Mutating a helical minibinder against a DUF4440 protein

The target, a DUF4440 domain-containing protein from Actinomycetota: MSAQDDAELVRRGYEAFIAGDMEWLNEHLHENVVWHVPGHNVTSGDYRGREDVLGFFAKAVQLALPEFEMHDIVASDDHVVALTTIRWRRNDNGETFQDRIGQVFHLLEGQVVEVWTMGEDLAGYDRFLEGAPA

The starting binder, 82 residues long: MSRAERFAKEFLEALEKAKDEDEVIEVLEKALDYYEELTRSNGELDAEEKFALAFILAEAQKKFGSPSIREIAEKIAKLLNR

The site lay mostly on target helices, spanning F17 to N26 and E51 to Q62, with L65 and R89 to N91 alongside. The binder faced it chiefly with its third helix. All structures and binding effects here were computed, not measured.

The first mutant combined K to E at position 9 and K to Q at 62. K9 had grazed target D21, and K62 had formed a salt bridge with target E67. The predicted verdict was stabilizing for binding, and both were kept. E9 made no steady contact, but Q62 packed against target L65 and R89 and hydrogen-bonded to R89 and N91. An amide both donates and accepts hydrogen bonds, which may suit this polar edge.

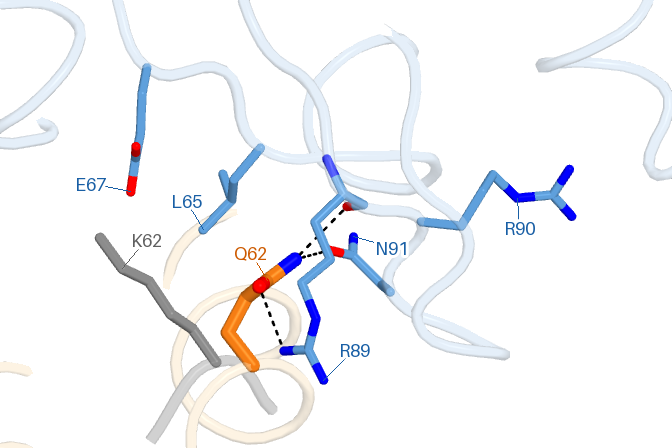
K to Q at 62 near target E67, R89 and N91, with the old side chain gray, the new orange and target residues blue. Dashes in these pictures mark polar contacts in a single prediction; the text counts only contacts that most of the models share.

Next came F to K at 51 and Q to R at 62. F51 had nestled among target F17, M22, L25, F57, A58 and V61, while Q62 held R89 and N91. With these introduced, the prediction was severe impairment. No reliable pose emerged; burying a charge in that greasy pocket was probably costly.

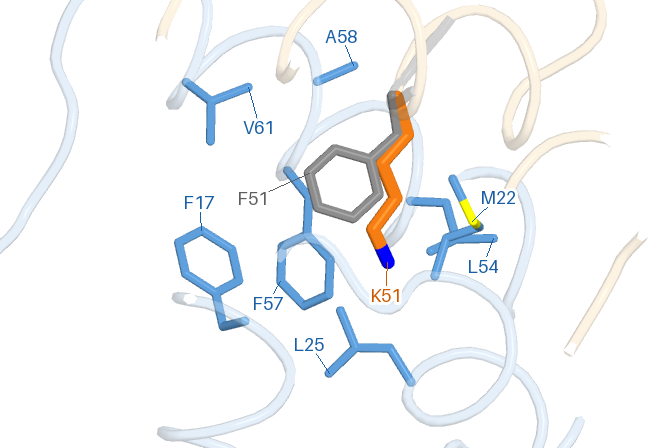
F to K at 51, overlaid on the earlier pose by target F17, M22 and F57.

E to L at 48 replaced a residue that hydrogen-bonded to target N26 and leaned on L54. Carrying it, the binder was predicted to attach more firmly, and this became the best design so far. L48 packed against target M22 and L54, and binder F51 also reached L54. The pocket's rim apparently valued nonpolar packing over that hydrogen bond.

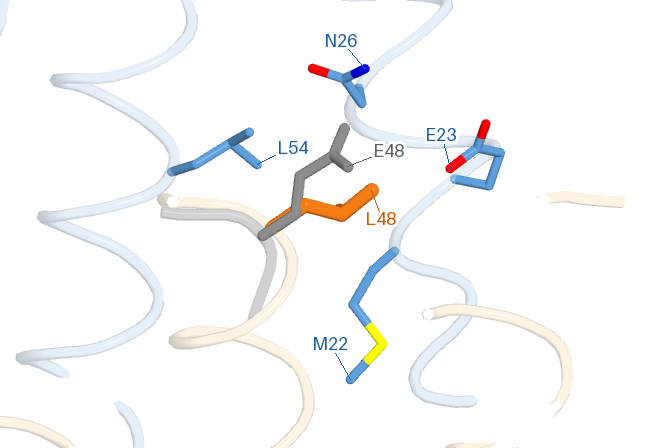
E to L at 48 near target M22, N26 and L54.

Q to T at 61 and Q to F at 62 altered the glutamines facing target N91, with Q62 also bonded to R89's backbone. The binder became far weaker in the prediction. It had no dependable pose, perhaps because phenylalanine cannot supply those hydrogen bonds.

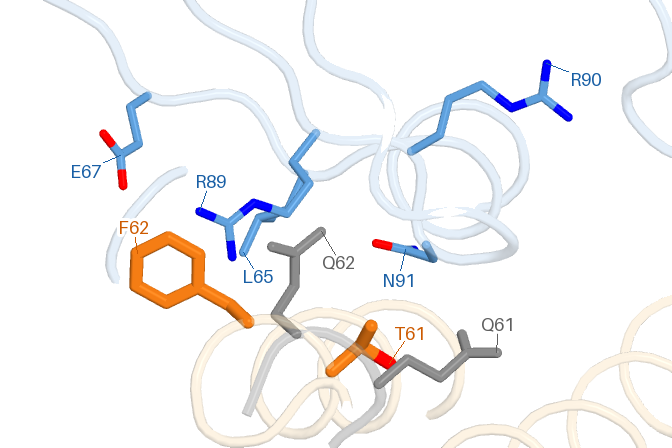
Q to T at 61 and Q to F at 62 near target R89 and N91.

Another mutant joined L to D at 48, K to H at 50, A to I at 58 and Q to S at 62. On the target, L48 had touched M22 and L54, K50 had brushed A58, and the other two had met L65. Its modelled grip was much looser. With no trustworthy pose, blame was hard to assign, though both the leucine's packing and the glutamine's amide were gone.

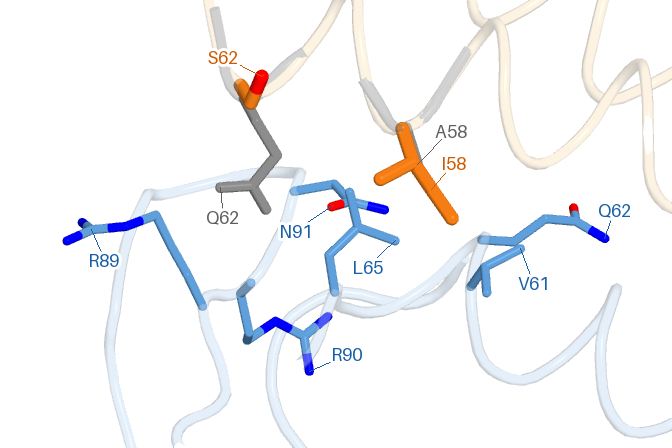
A to I at 58 and Q to S at 62, overlaid on the earlier pose by target L65 and N91.

Then came S to A at 2, A to V at 47, F to P at 51 and L to Q at 80. S2 had no steady partner, A47 touched target E51 and L54, F51 filled the pocket, and L80 met target Q62. Modelling suggested far poorer binding. P51 reached only target M22 and L54, and Q80 scarcely met its partner. Proline probably underfilled the pocket and may have strained the helix.

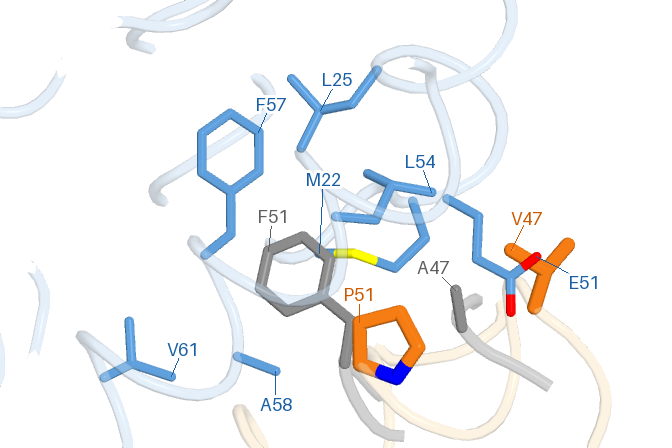
F to P at 51 and A to V at 47 near target M22, E51 and L54.

The next mutant carried S to E at 2, L to Y at 12, F to V at 51 and Q to A at 62. S2 had been free, L12 had skimmed target A19, and F51 and Q62 had occupied the pocket and polar edge. The computed verdict was strongly destabilizing. Y12 packed on target A19 and G20, but V51 lost F17, L25 and V61, A62 made no hydrogen bonds, and E2 approached the like-charged target E23. Any of these setbacks could have contributed.

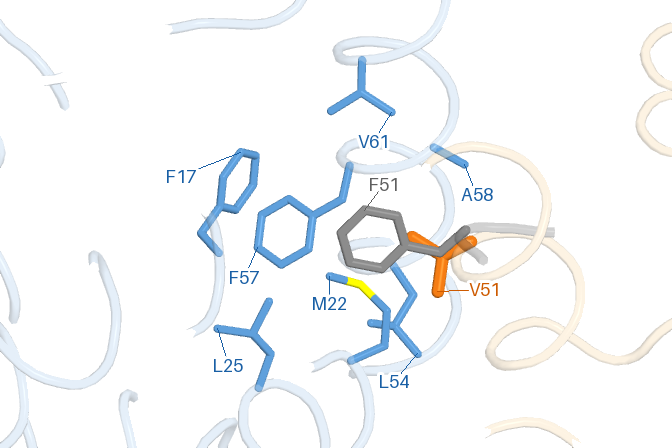
F to V at 51 among target F17, L25 and V61.

F to N at 55 and A to F at 58 changed residues resting on target A19, G20 and M22, and on L65, respectively. With both introduced, the forecast was major impairment. No convincing pose was found; a ring at 58 may have crowded the interface, or asparagine may have suited its nonpolar surroundings poorly.

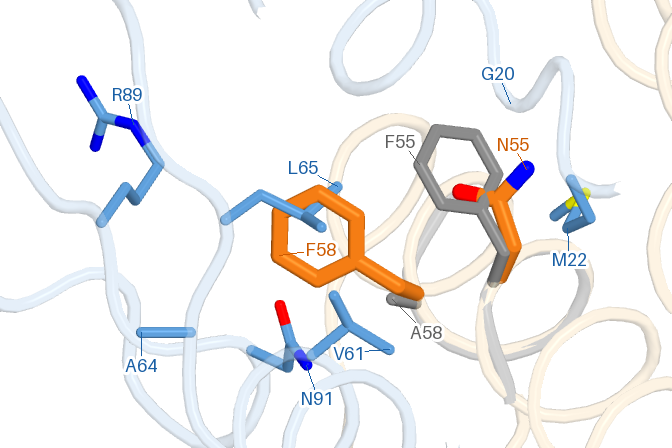
F to N at 55 and A to F at 58, overlaid on the earlier pose by target M22 and L65.

A to G at 47, Q to I at 61, Q to K at 62 and L to I at 80 came together. On the target, A47 had touched E51 and L54, the glutamines N91, and L80 Q62. This binder was expected to attach less firmly. G47 made a backbone hydrogen bond to target E51, and both isoleucines still packed, but K62 kept only target L65. Its lost hydrogen bonds were a plausible cause.

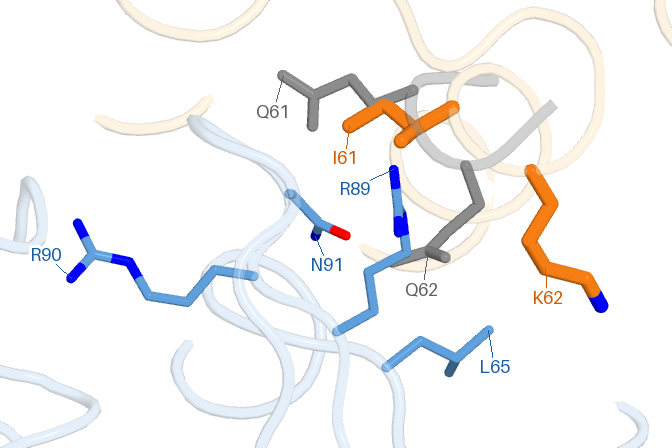
Q to I at 61 and Q to K at 62 near target L65, R89 and N91.

E to H at 5 removed a charge near the acidic target D21 and E23, while Q to I at 62 replaced the partner of target R89 and N91. The result was a much weaker predicted binder. H5 packed against both acids, whereas I62 touched only target L65. Any relief from repulsion was apparently outweighed by losing the amide.

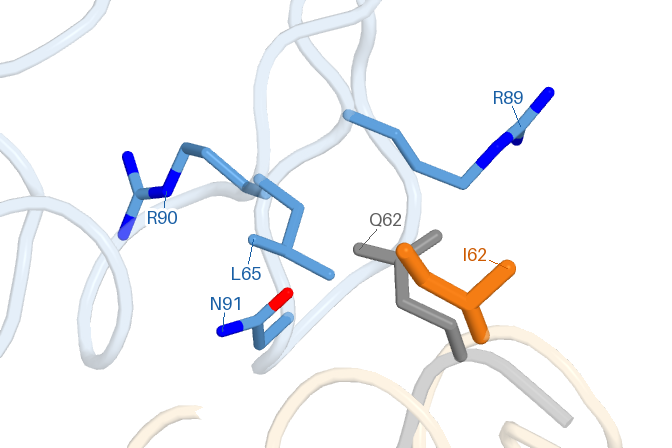
Q to I at 62 beside target L65, R89 and N91.

Q to K at 62 was then made alone, again replacing the residue bonded to target R89 and N91. The computed grip was far looser. Lysine recovered its salt bridge to target E67, but the glutamine's contacts vanished and binder Q61 left N91. This isolated position 62 and suggested that the salt bridge was a poor substitute. Why the same mutation hurt less in company was unclear.

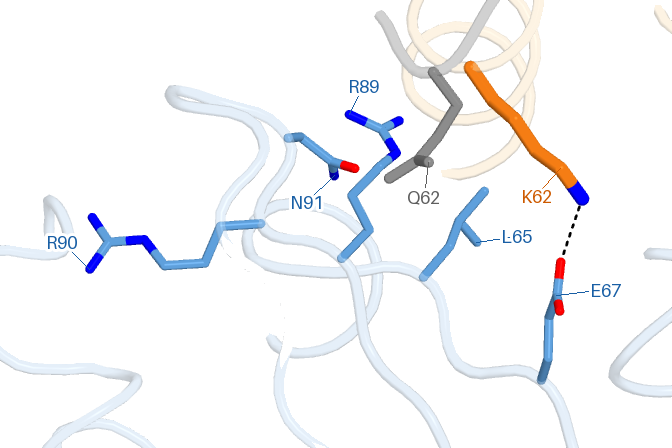
Q to K at 62 with target E67, R89 and N91.

A to G at 47 returned with F to L at 55. A47 had lain against target E51 and L54, and F55 against A19, G20 and M22. Modelling suggested better binding, making this the best design so far. G47 again formed its backbone bond to target E51, while L55 only skimmed F17, I18, G20, V61 and L65. The contacts did not really explain the gain, and neither mutation was tested alone.

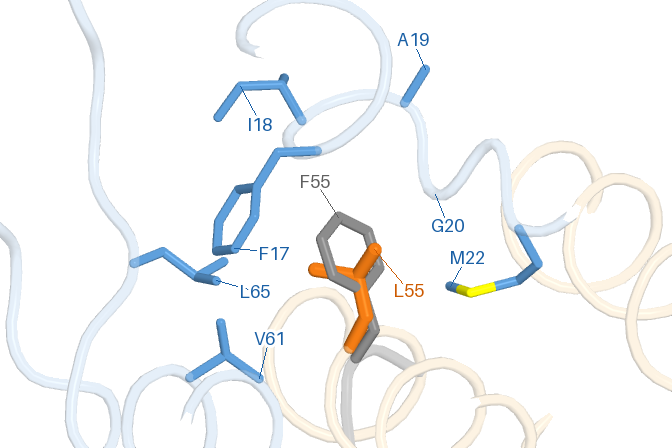
F to L at 55 near target F17, I18, G20 and V61.

L to A at 12 and A to E at 58 altered a light contact with target A19 and G20 and a packing contact with L65. The predicted verdict was heavily destabilizing. E58 hydrogen-bonded to target N91 but left L65, and binder L48, E59 and Q61 each lost a contact. The longer side chain may have nudged the helix out of place.

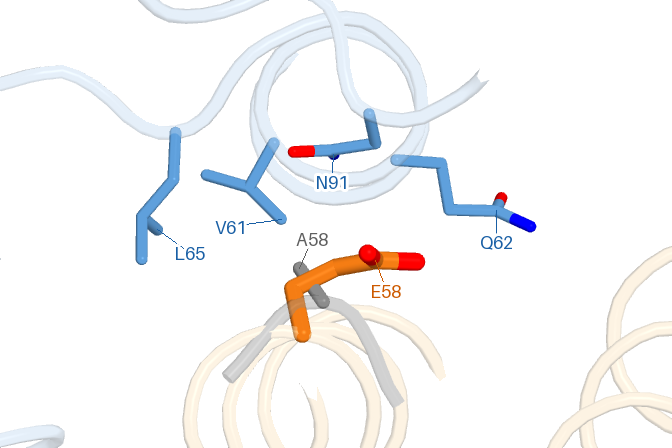
A to E at 58 near target Q62, L65 and N91.

Next were E to A at 5, F to I at 51, A to L at 58 and S to K at 66. E5 had touched target M22, F51 the pocket and A58 target L65, while S66 had no steady partner. With these introduced, severe impairment was predicted. No reliable pose remained, possibly reflecting too little bulk at 51 and too much at 58.

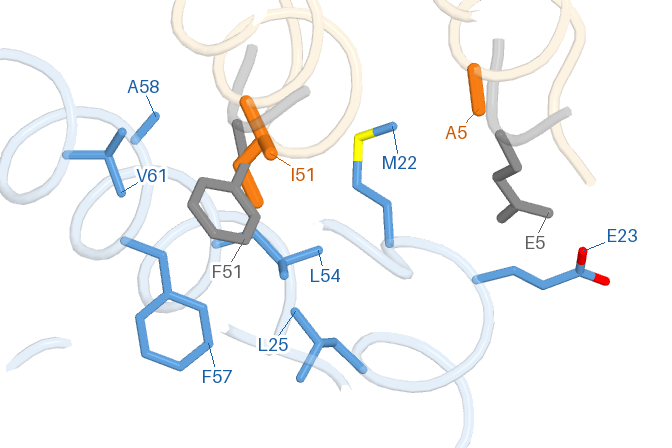
F to I at 51 and E to A at 5 near target M22, E23 and F57.

E to D at 9 and Q to S at 62 shortened an acid near target D21 and the side chain bonded to R89 and N91. Carrying these, the binder was predicted to hold less firmly. D9 brushed target A19 and G20, and S62 only grazed L65. Serine, though polar, seemed too short to make the glutamine's bonds.

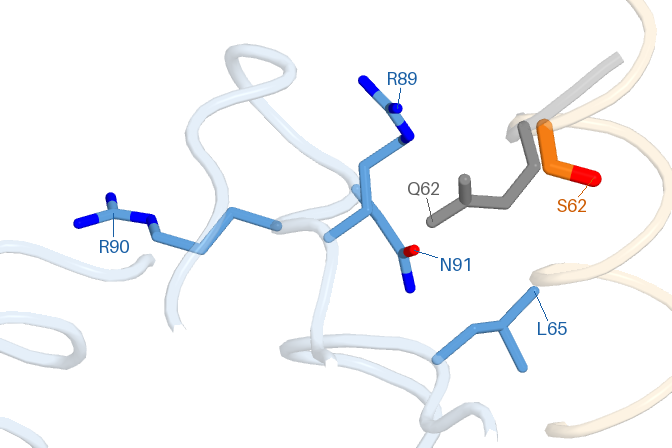
Q to S at 62 near target L65, R89 and N91.

Another mutant had L to M at 12, A to L at 54, E to D at 59 and S to N at 66. On the target, L12 had skimmed A19 and G20, A54 had met A58, and E59 had met L65; S66 was free. It became a far weaker binder in the model. No credible pose emerged, and crowding by leucine at 54 was one possibility.

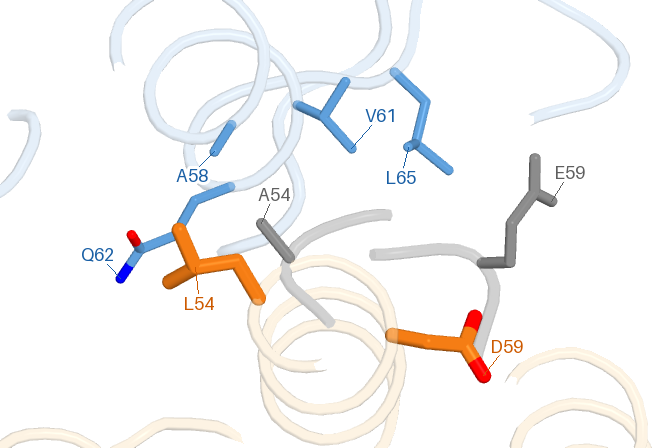
A to L at 54 and E to D at 59 near target A58 and L65.

S to K at 68 changed a fourth-helix residue with no steady target contact. The predicted grip was about the same, and the mutation was not adopted. Lysine found no partner either, presumably lying too far from the target to matter.

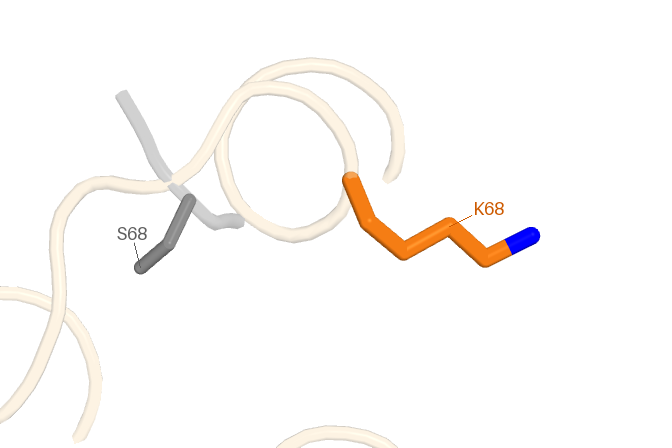
S to K at 68, with the old binder overlaid on the new pose and no target residue close enough to draw.

F to L at 51 and L to T at 55 altered the pocket residue and its neighbor, which lightly touched target I18, V61 and nearby residues. Modelling suggested much poorer binding. There was no dependable pose, hinting that even leucine could not replace the ring, although threonine, a poor helix former, may have shared the blame.

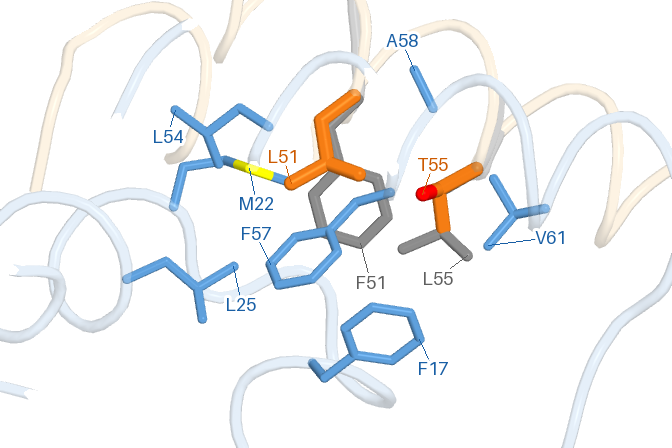
F to L at 51 and L to T at 55, overlaid on the earlier pose by target F17, M22 and V61.

M to K at 1, A to S at 54, E to K at 59 and S to K at 68 were then combined. M1 had touched target E23, A54 target A58, and E59 target L65; S68 had no partner. The computed verdict was stabilizing, and all were kept. K1 stayed on target E23, S54 kept A58 and hydrogen-bonded to target Q62, and K59 bonded to the backbone of target I18. Those new bonds may explain the gain, since K68 again touched nothing and had been neutral alone.

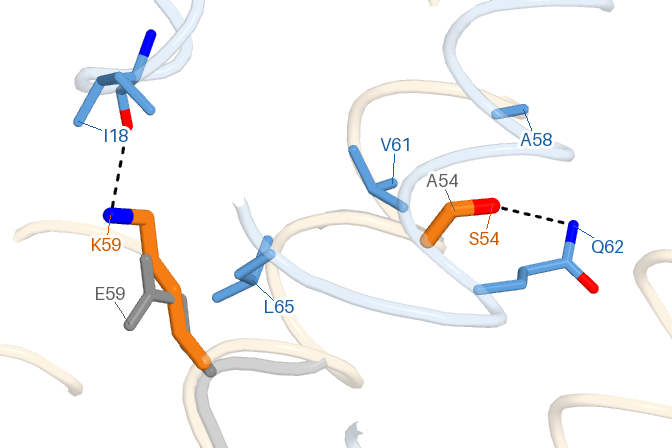
A to S at 54 and E to K at 59 near target I18, A58 and Q62.

That mutant was the best overall, with a confidently modelled interface and far better predicted binding than the start: KSRAERFAEEFLEALEKAKDEDEVIEVLEKALDYYEELTRSNGELDGLEKFALSLILAKAQQKFGSPKIREIAEKIAKLLNR

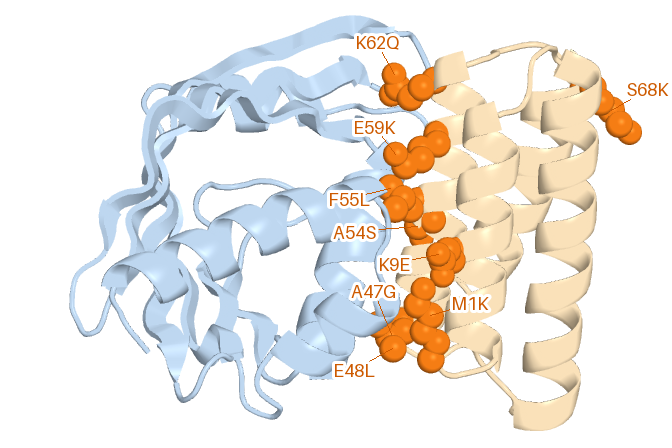
The final complex, target pale blue and binder pale orange, with side chains differing from the start as orange spheres.

The predictions favored a binder with phenylalanine at 51, filling the pocket formed by target F17, M22, L25, F57, A58 and V61, and glutamine at 62, hydrogen-bonding to target R89 and N91. Every mutant replacing either fared worse, though F51 was never changed alone. Leucine at 48, against target M22 and L54, helped by itself.

Around these, the models favored small residues facing the target: glycine at 47, serine at 54 and alanine at 58. Leucine at 55 and lysine at 59 also belonged to improved designs, but all these preferences came from combined mutations. The things to avoid appeared to be a smaller or charged residue at 51, bulk at 54 or 58, and trading the amide at 62 for a salt bridge or nonpolar packing.